Engineer: The target is a thioredoxin domain-containing protein from Enterococcus: MVKQNEKAMLNQEKERAAVVLADNETCVLFFYKDTCADCQKVYPTVYEEDQGENNIVFINLNQPKNRHYIKTYTLEKVPTFVTPKRRYVGTDTRKIQQLIAENNDERSED

The starting antibody Fv is: VH: QVQLVQSGAEVKKPGASVKVSCKASGYDFSYSYMHWVRQAPGQGLEWMGEILQVLDDINYNEKFKSRVTMTRDTSTSTVYMELSSLRSEDTAVYYCARTEDDETLVLWGQGTTVTVSS VL: DIQMTQSPSSLSASVGDRVTITCRASQGIDNALAWYQQKPGKAPKLLIYSASSLQTGVPSRFSGSGSGTDFTFTISSLQPEDIATYYCQQSYSQSLTFGQGTKLEIK

Folding the sequences together gives this model.
């Protein structure tokens, strides 16, 4: 489990995908940098939460094409988690998991 | 109107350090990367690194990483580039430049000439 | 680092000529390429971004094309004020690199 999530992080570092967000995106937005220690710490948990759910958008700020989101979402630290209703800055995995679960519930009610 | 105003020309001896300033006027630059680019006489442009106020993000060109330090003063909207252990090859015009939405350098300072000679 | 190779290193052309400068990247960079004009004693000025997009206020005689590794910059009808050195620059990686420049002179 942990080694698979570390391997996923390494693949993300290689690709550093450019992301275009939908106008009314309802997924959890996970803003991170693959070179950031705090981001590396939480990444396995976030990756696990996304498996089979496809409910999290991974936005790597080491990709220059994603850097415009820094101003758009007033990002002052990473990792940062944003949903339509909530925002969390930090590494507490319990708070991250709760934010994801609450957003999943809110998306299913529509 | 936004301008980038750099500190004045410097003459230094080999082994010294130089610190060049770049002040942004007209707005808060907290969410924009500020870049440093140098140009030796008759030569091309060479990227030295970048600094962003938020995210505590500084990235150096590996060529300069051991000798360059970039810092910022948010109260004065000023960024600094310090290059240590100067050599004659460091004689150049040093520019600060700012991106808008991507990594293209839209706004440039006027340049600071640094001359390193014995 | 991604190496950017410009060609030619210099050229001379007459007013009204079509001028073409090329830039080759050492690996694919999608459309993450910019072109700059630099006049003597001045800072560079952005002309083209994203390989083909014209920066605001730049005359339409300037254009860019290409993607991947091979890029072209064109001046459709050279004007006297276009005397400058032109640089390409990739922004695909965080470690920005420039081409070595093309010095353009008018005969």
């Amino acid at each position: 489990m942990v080694k698979q999530n570390e391997k996923a992080m390494l693949n993300q570092e290689k690709e550093r995908a450019a992301v275009v967000l939908a106008d009314n995106e309802t997924c959890v937005l996970f803003f991170y940098k693959d070179t950031c220690a705090d981001c590396q710490k939480v990444y396995p948990t976030v990756y696990e939460e996304d498996q089979g759910e496809n409910n999290i958008v991974f936005i790597n700020l080491n990709q220059p094409k994603n850097r415009h989101y820094i101003k758009t979402y007033t990002l002052e630290k990473v990792p940062t988690f944003v949903t339509p209703k909530r925002r969390y800055v930090g590494t507490d995995t319990r708070k991250i998991q709760q934010l994801i679960a609450e957003n999943n519930d809110e998306r299913s009610e529509d | 109107q936004v301008q980038l105003v750099q500190s004045g020309a410097e003459v230094k001896k080999p082994g010294a350090s130089v610190k060049v300033s770049c002040k942004a006027s007209g707005y808060d630059f907290s969410y924009s990367y500020m870049h440093w680019v140098r140009q030796a006489p008759g030569q091309g442009l060479e990227w030295m690194g970048e600094i962003l106020q938020v995210l505590d993000d500084i990235n150096y060109n590996e060529k300069f990483k051991s000798r360059v330090t970039m810092t910022r003063d948010t109260s004065t909207s000023t960024v600094y580039m310090e290059l240590s252990s100067l050599r004659s090859e460091d004689t150049a015009v040093y520019y600060c430049a700012r991106t808008e939405d991507d990594e293209t350098l839209v706004l440039w300072g006027q340049g600071t000439t640094v001359t390193v000679s014995s | 680092d991604i190496q950017m190779t410009q060609s030619p290193s210099s050229l001379s052309a007459s007013v009204g000529d079509r001028v073409t400068i090329t830039c080759r990247a050492s690996q694919g960079i999608d459309n993450a390429l910019a072109w700059y004009q630099q006049k003597p004693g001045k800072a560079p000025k952005l002309l083209i971004y994203s390989a083909s997009s014209l920066q605001t206020g730049v005359p339409s005689r300037f254009s860019g094309s290409g993607s991947g590794t091979d890029f072209t910059f064109t001046i459709s009808s050279l004007q006297p004020e276009d005397i400058a050195t032109y640089y390409c620059q990739q922004s695909y990686s965080q470690s920005l690199t420039f081409g070595q420049g093309t010095k353009l002179e008018i005969k």

Where does it sit?

Analyst: On a helical stretch from Pro64 to Lys71 and neighbouring loops, including Lys33, Asn62 and Thr74 to Lys77. Numbering is sequential along each chain; binder residues carry VH or VL, and the rest are the target's. All structures and binding effects here are predictions, not experimental findings.

Engineer: Take isoleucine in place of VH Val54 and tyrosine in place of VH Leu55, in CDR-H2. Is this candidate a predicted improvement?

Analyst: No, a step backward. VH Ile54 still touches Glu76, but VH Tyr55 loses leucine's contacts with Ile70 and Leu75 and its backbone hydrogen bond to Glu76. The start remains the working design.

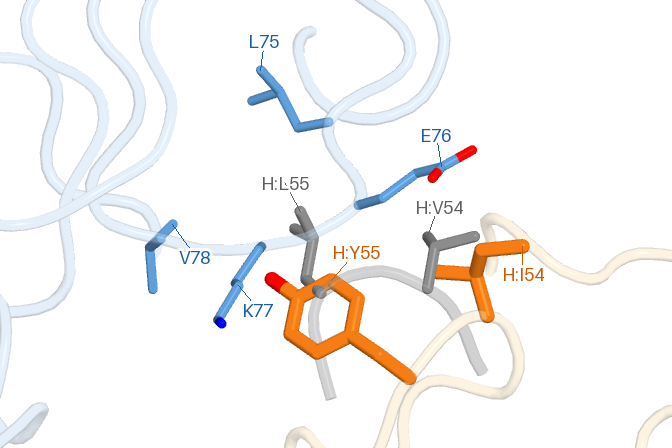
VH Leu55Tyr and Val54Ile near Leu75 to Val78, with old side chains gray, new ones orange and target residues blue. These views use one predicted model apiece and draw its polar contacts as dashes; the text follows the consensus of the predictions, so the two can differ.

Engineer: In which direction do lysine in place of VH Ser30 and methionine in place of VH Glu103 push predicted binding?

Analyst: Upward, so both enter the working design. VH Lys30, in CDR-H1, forms a salt bridge with Glu76 where serine had no stable contact. VH Met103, in CDR-H3, still lies against Pro64 and Arg67 but gives up the salt bridge to Arg67. VL Asn31 loses its hydrogen bond to Lys65. The new charge pair may outweigh these losses.

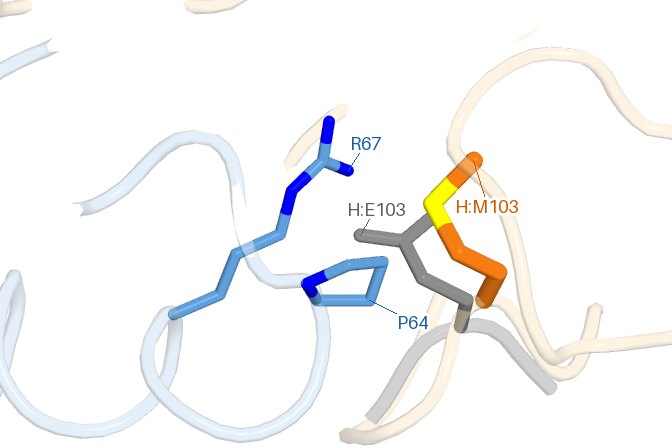
VH Glu103Met beside Pro64 and Arg67.

Engineer: Do arginine in place of VH Tyr33 and aspartate in place of VL Asn31 enhance predicted affinity?

Analyst: No, it is comparable, and neither stays. VL Asp31 pairs with Lys65, but VH Arg33 puts a positive charge beside Arg67, and VH Tyr31 loses its hydrogen bond to Glu76. The effects may cancel.

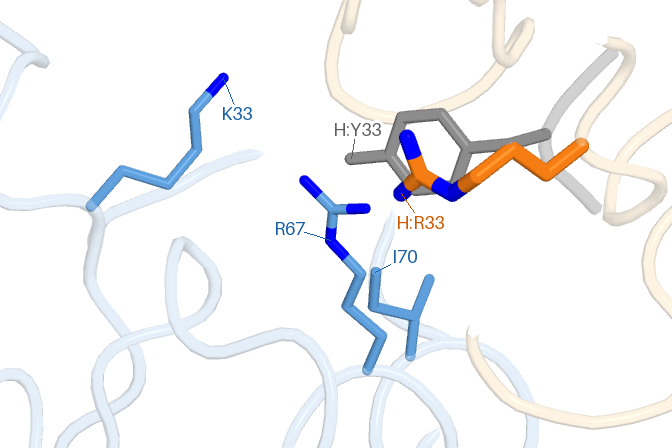
VH Tyr33Arg with Lys33, Arg67 and Ile70.

Engineer: Are histidine in place of VH Tyr33 and leucine in place of VH Glu50 a predicted improvement?

Analyst: No, a step backward, so both are dropped. Histidine still rests on Arg67, but leucine only grazes it. Losing glutamate's salt bridge there is the likelier cost.

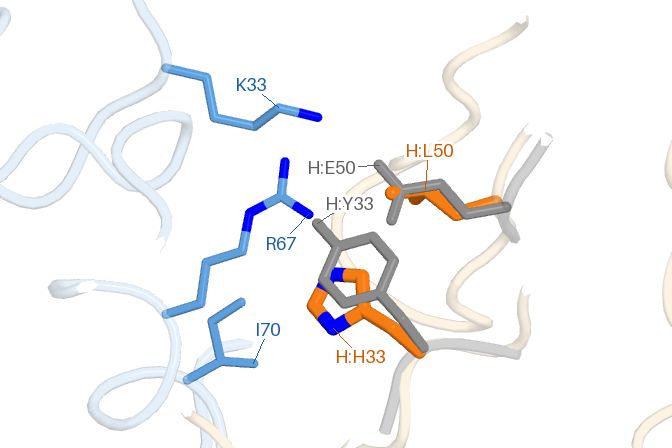
VH Tyr33His and Glu50Leu with Lys33, Arg67 and Ile70.

Engineer: Which way does modelled binding move with aspartate in place of VH Tyr31 and isoleucine in place of VH Tyr33?

Analyst: Sharply downward; neither is kept. The VH Tyr31 ring covered Ile70, Lys71 and Thr74, whereas aspartate just brushes Lys71. Isoleucine hardly reaches Arg67, and VH Lys30 lets go of Glu76. The shorter side chains seem unable to replace the rings' broad surfaces.

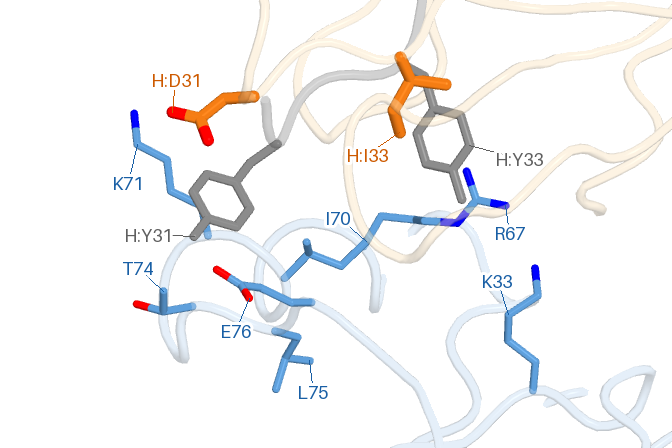
VH Tyr31Asp and Tyr33Ile near Arg67, Ile70, Lys71 and Thr74.

Engineer: Do threonine in place of VL Ser93 and glutamate in place of VL Gln94, in CDR-L3, enhance predicted affinity?

Analyst: Yes, and both are carried forward. VL Glu94 keeps the contact with Asn62, hydrogen-bonds to it, and adds salt bridges to Lys33 and Arg67. VL Thr93, like serine, only skims Pro64, so the acid among positive charges is the probable reason.

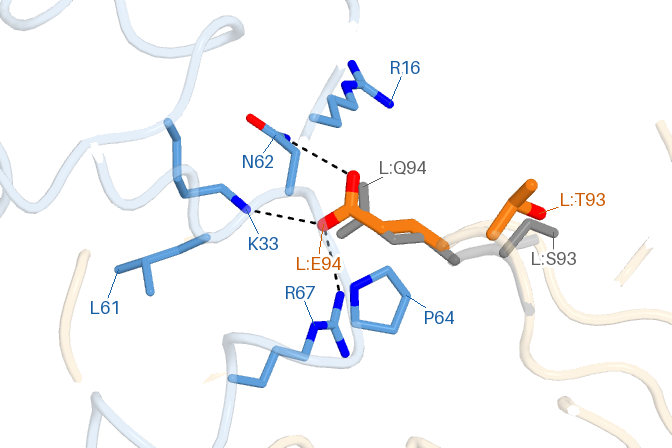
VL Gln94Glu and Ser93Thr near Lys33, Asn62, Pro64 and Arg67.

Engineer: Are isoleucine in place of VH Leu52 and valine in place of VH Ile58 a predicted improvement?

Analyst: Yes, and both join the working design. VH position 52 shifts from Ile70 to Arg67, while VH position 58 stays out of contact. VH Tyr33 gains a hydrogen bond to the Arg67 backbone and VL Asp30 a salt bridge to Lys65, though VH Tyr31 leaves Glu76 and VH Leu55 leaves Ile70. A small resettling of the interface may explain it.

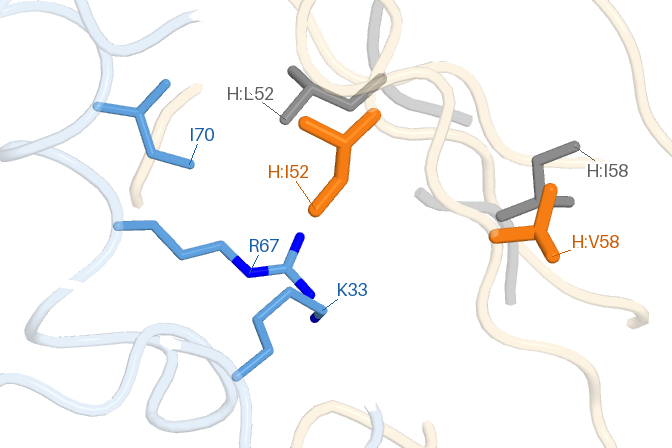
VH Leu52Ile and Ile58Val with Lys33, Arg67 and Ile70.

Engineer: Where do phenylalanine in place of VH Tyr33 and asparagine in place of VH Asp56 push predicted binding?

Analyst: Nowhere; it stays put, as does the working design. Phenylalanine loses the hydrogen bond but keeps the ring against Arg67 and Ile70, suggesting the hydroxyl is dispensable. VH position 56 makes no lasting contact either way.

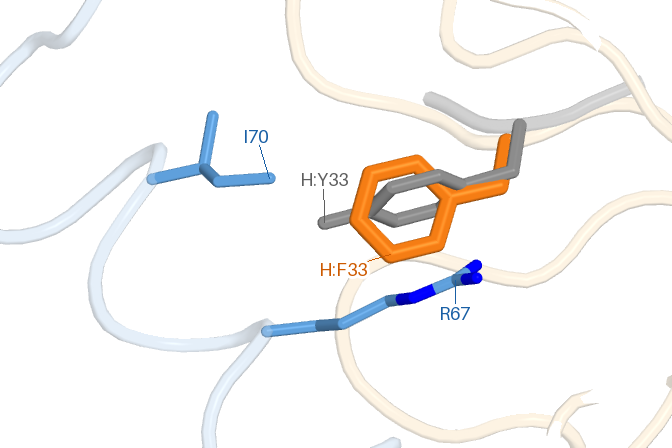
VH Tyr33Phe beside Arg67 and Ile70.

Engineer: Do glutamine in place of VH Ile52 and phenylalanine in place of VH Leu55 enhance modelled affinity?

Analyst: No, it is diminished, and both are discarded. Phenylalanine reaches beyond Glu76 and Lys77 to Lys33, Leu61, Ile70, Leu75 and Val78. But glutamine loses Arg67, VH Tyr33 its hydrogen bond, and VL Glu94 its salt bridge to Lys33. The extra bulk may come at its neighbours' expense.

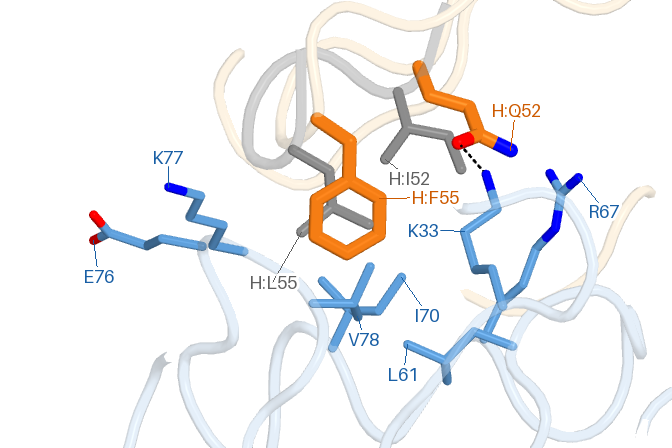
VH Leu55Phe and Ile52Gln among Lys33, Leu61, Arg67, Ile70 and Glu76 to Val78.

Engineer: Are phenylalanine in place of VH Tyr31 and glutamine in place of VH Ile52 a predicted improvement?

Analyst: No, a step backward; neither stays. The ring keeps its packing but lacks the hydrogen bond that tyrosine now makes to the Leu75 backbone. Glutamine again leaves Arg67, and VH Tyr33 again loses its backbone bond there. Either mutation could be responsible.

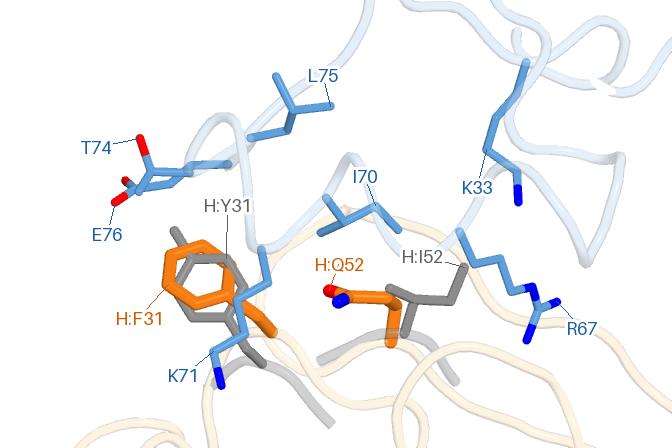
VH Tyr31Phe and Ile52Gln near Arg67, Ile70, Lys71, Thr74 and Leu75.

Engineer: In which direction do arginine in place of VH Tyr33 and asparagine in place of VH Asp57 push predicted binding?

Analyst: Steeply downward, so both are dropped. No reliable pose emerges, so the new contacts are unknown. Removing aspartate's salt bridge to Lys33 while adding positive charge near Arg67 plausibly hurts. The earlier candidate with VH Arg33 held level, but it gained an acid rather than losing one.

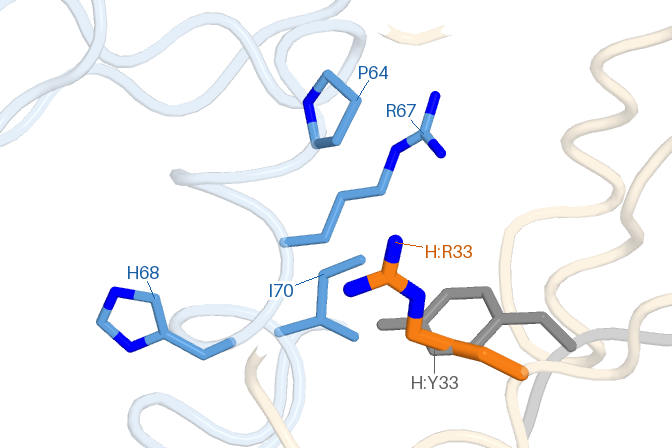
VH Tyr33Arg with Pro64, Arg67, His68 and Ile70.

Engineer: Do serine in place of VH Lys30 and tyrosine in place of VH Ile52 enhance expected affinity?

Analyst: No, it is diminished, and the working design stands. Tyrosine lies against Arg67 and hydrogen-bonds to it, but VH Tyr33 loses its own bond there, and serine forfeits the Glu76 salt bridge. That fits a useful role for VH Lys30 without isolating it.

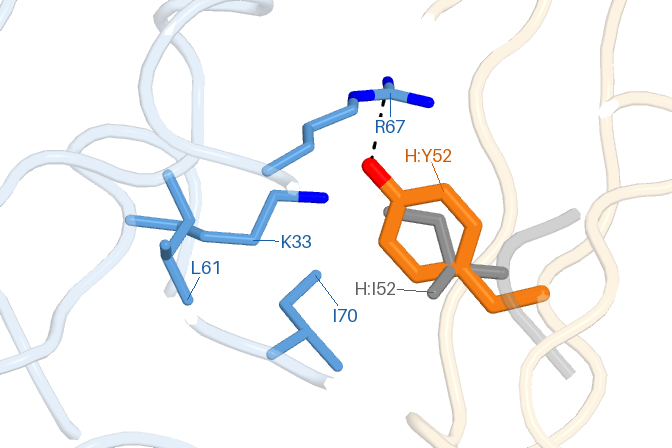
VH Ile52Tyr with Lys33, Leu61, Arg67 and Ile70.

Engineer: Are alanine in place of VH Tyr31 and isoleucine in place of VH Val54 a predicted improvement?

Analyst: No, a long step backward; neither is kept. Isoleucine adds contact with Leu75, but alanine abandons the ring's packing and hydrogen bond, only brushing Lys71. As with aspartate there, VH Lys30 loses Glu76, so the ring may also help position its neighbour.

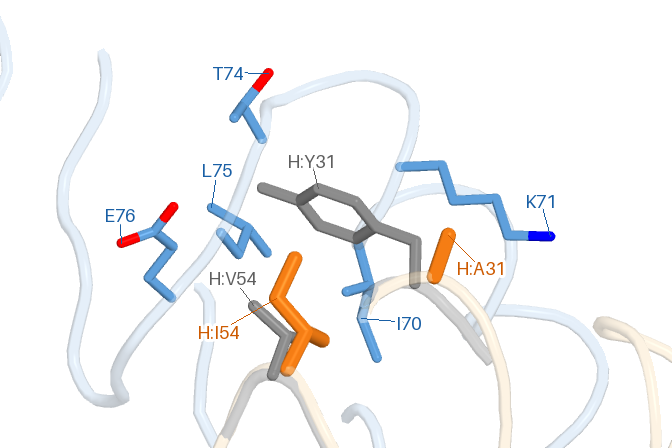
VH Tyr31Ala and Val54Ile near Ile70, Lys71 and Thr74 to Glu76.

Engineer: Which way does predicted binding go with phenylalanine in place of VH Tyr33 and isoleucine in place of VH Gln53?

Analyst: Upward, and both enter the working design. The ring stays on Arg67 and Ile70 without its hydrogen bond, VH Ile52 leaves Arg67, and neither residue at VH position 53 holds onto the target. The contacts do not explain the gain. Since phenylalanine appeared in a level candidate earlier, an indirect effect of VH Ile53 is possible.

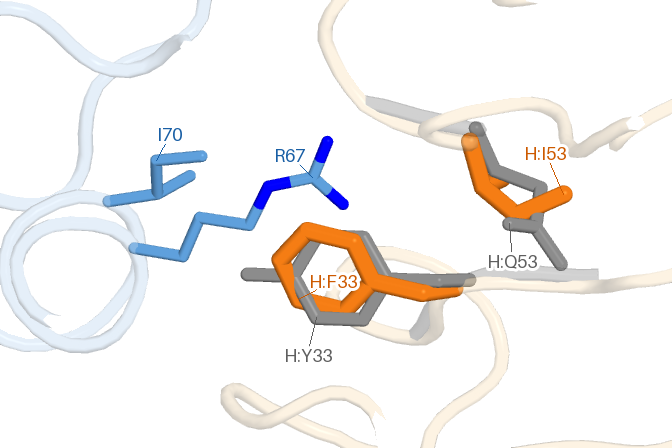
VH Tyr33Phe against Arg67 and Ile70.

Engineer: Do tyrosine in place of VH Val54 and tryptophan in place of VH Met103 enhance predicted affinity?

Analyst: No, it is greatly diminished, and both are discarded. Valine sat against Glu76, and methionine against Pro64 and Arg67. The larger rings may not fit, but the pose is too uncertain to tell.

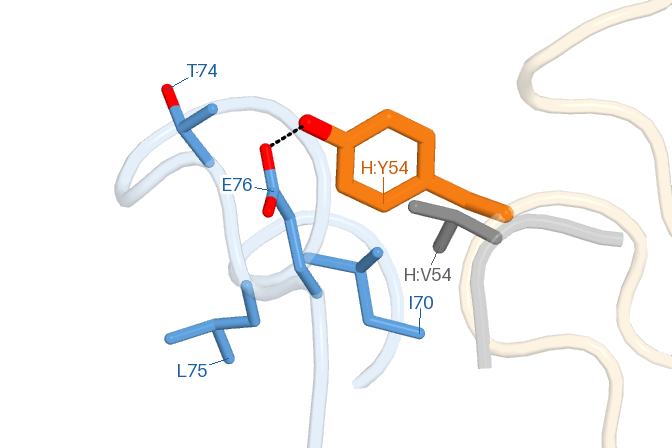
VH Val54Tyr near Ile70 and Thr74 to Glu76.

Engineer: Are asparagine in place of VH Leu55 and serine in place of VL Glu94 a predicted improvement?

Analyst: No, a large step backward, and neither stays. The placement is unreliable. Leucine rested on Glu76 and Lys77, and glutamate paired with Lys33, Arg67 and, by now, Arg16. Short, neutral, polar side chains probably replace neither role.

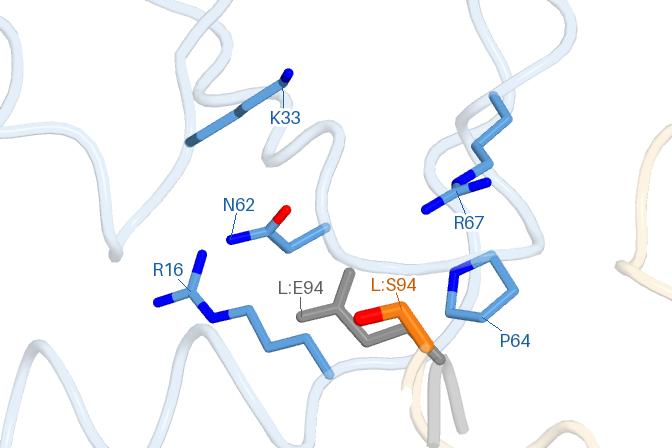
VL Glu94Ser with Arg16, Lys33, Asn62, Pro64 and Arg67.

Engineer: Where do glutamate in place of VH Met103 and glutamine in place of VL Glu94 push modelled binding?

Analyst: Downward, so neither reversion is kept. VH Glu103 regains its salt bridge to Arg67, but VL Gln94 loses all its charge pairing and the hydrogen bond to Asn62. An acid appears better placed at VL position 94.

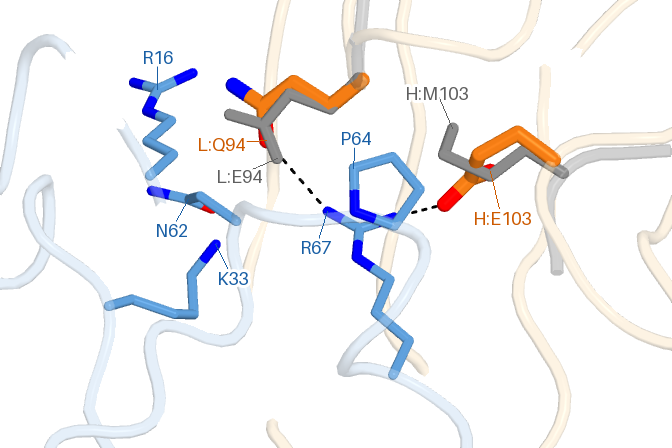
VL Glu94Gln and VH Met103Glu with Arg16, Lys33, Asn62, Pro64 and Arg67.

Engineer: Do threonine in place of VH Asp101 and glutamine in place of VL Asp30 enhance predicted affinity?

Analyst: No, it is comparable, so the working design is unchanged. Threonine loses contact with His68, and glutamine trades the Lys65 salt bridge for a hydrogen bond. Both positions seem tolerant.

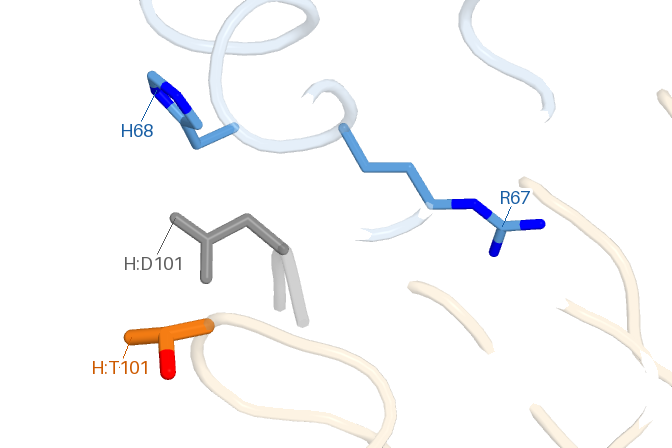
VH Asp101Thr near Arg67 and His68.

Engineer: Which design comes out best?

Analyst: The working design, predicted to bind far better than the start, with a confidently modelled interface: VH: QVQLVQSGAEVKKPGASVKVSCKASGYDFKYSFMHWVRQAPGQGLEWMGEIIIVLDDVNYNEKFKSRVTMTRDTSTSTVYMELSSLRSEDTAVYYCARTEDDMTLVLWGQGTTVTVSS VL: DIQMTQSPSSLSASVGDRVTITCRASQGIDNALAWYQQKPGKAPKLLIYSASSLQTGVPSRFSGSGSGTDFTFTISSLQPEDIATYYCQQSYTESLTFGQGTKLEIK

It carries VH Lys30, Phe33, Ile52, Ile53, Val58 and Met103, plus VL Thr93 and Glu94.

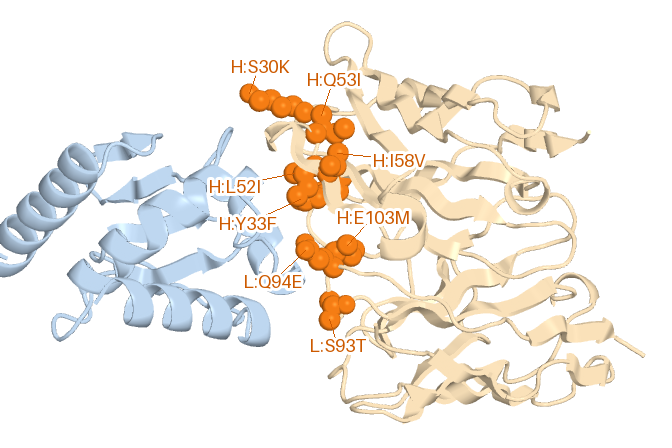
The final complex, target pale blue and binder pale orange, with side chains that differ from the start as orange spheres.

Engineer: What does this target want from a binder?

Analyst: The predictions favor acids at VL Glu94, VH Glu50 and VH Asp57, facing the positive cluster of Arg16, Lys33 and Arg67, with VH Lys30 opposite Glu76. They favor aromatic rings along the helix: tyrosine at VH position 31, and phenylalanine or tyrosine at VH position 33. Moderate hydrophobic side chains suit VH Val54 and Leu55 on the loop around Glu76, and VH Met103 by Pro64.

They disfavor shrinking the VH Tyr31 ring, neutralizing those acids, glutamine at VH position 52, and bulky aromatics at VH positions 52, 54, 55 or 103. Because the mutations come in pairs, each preference remains an inference.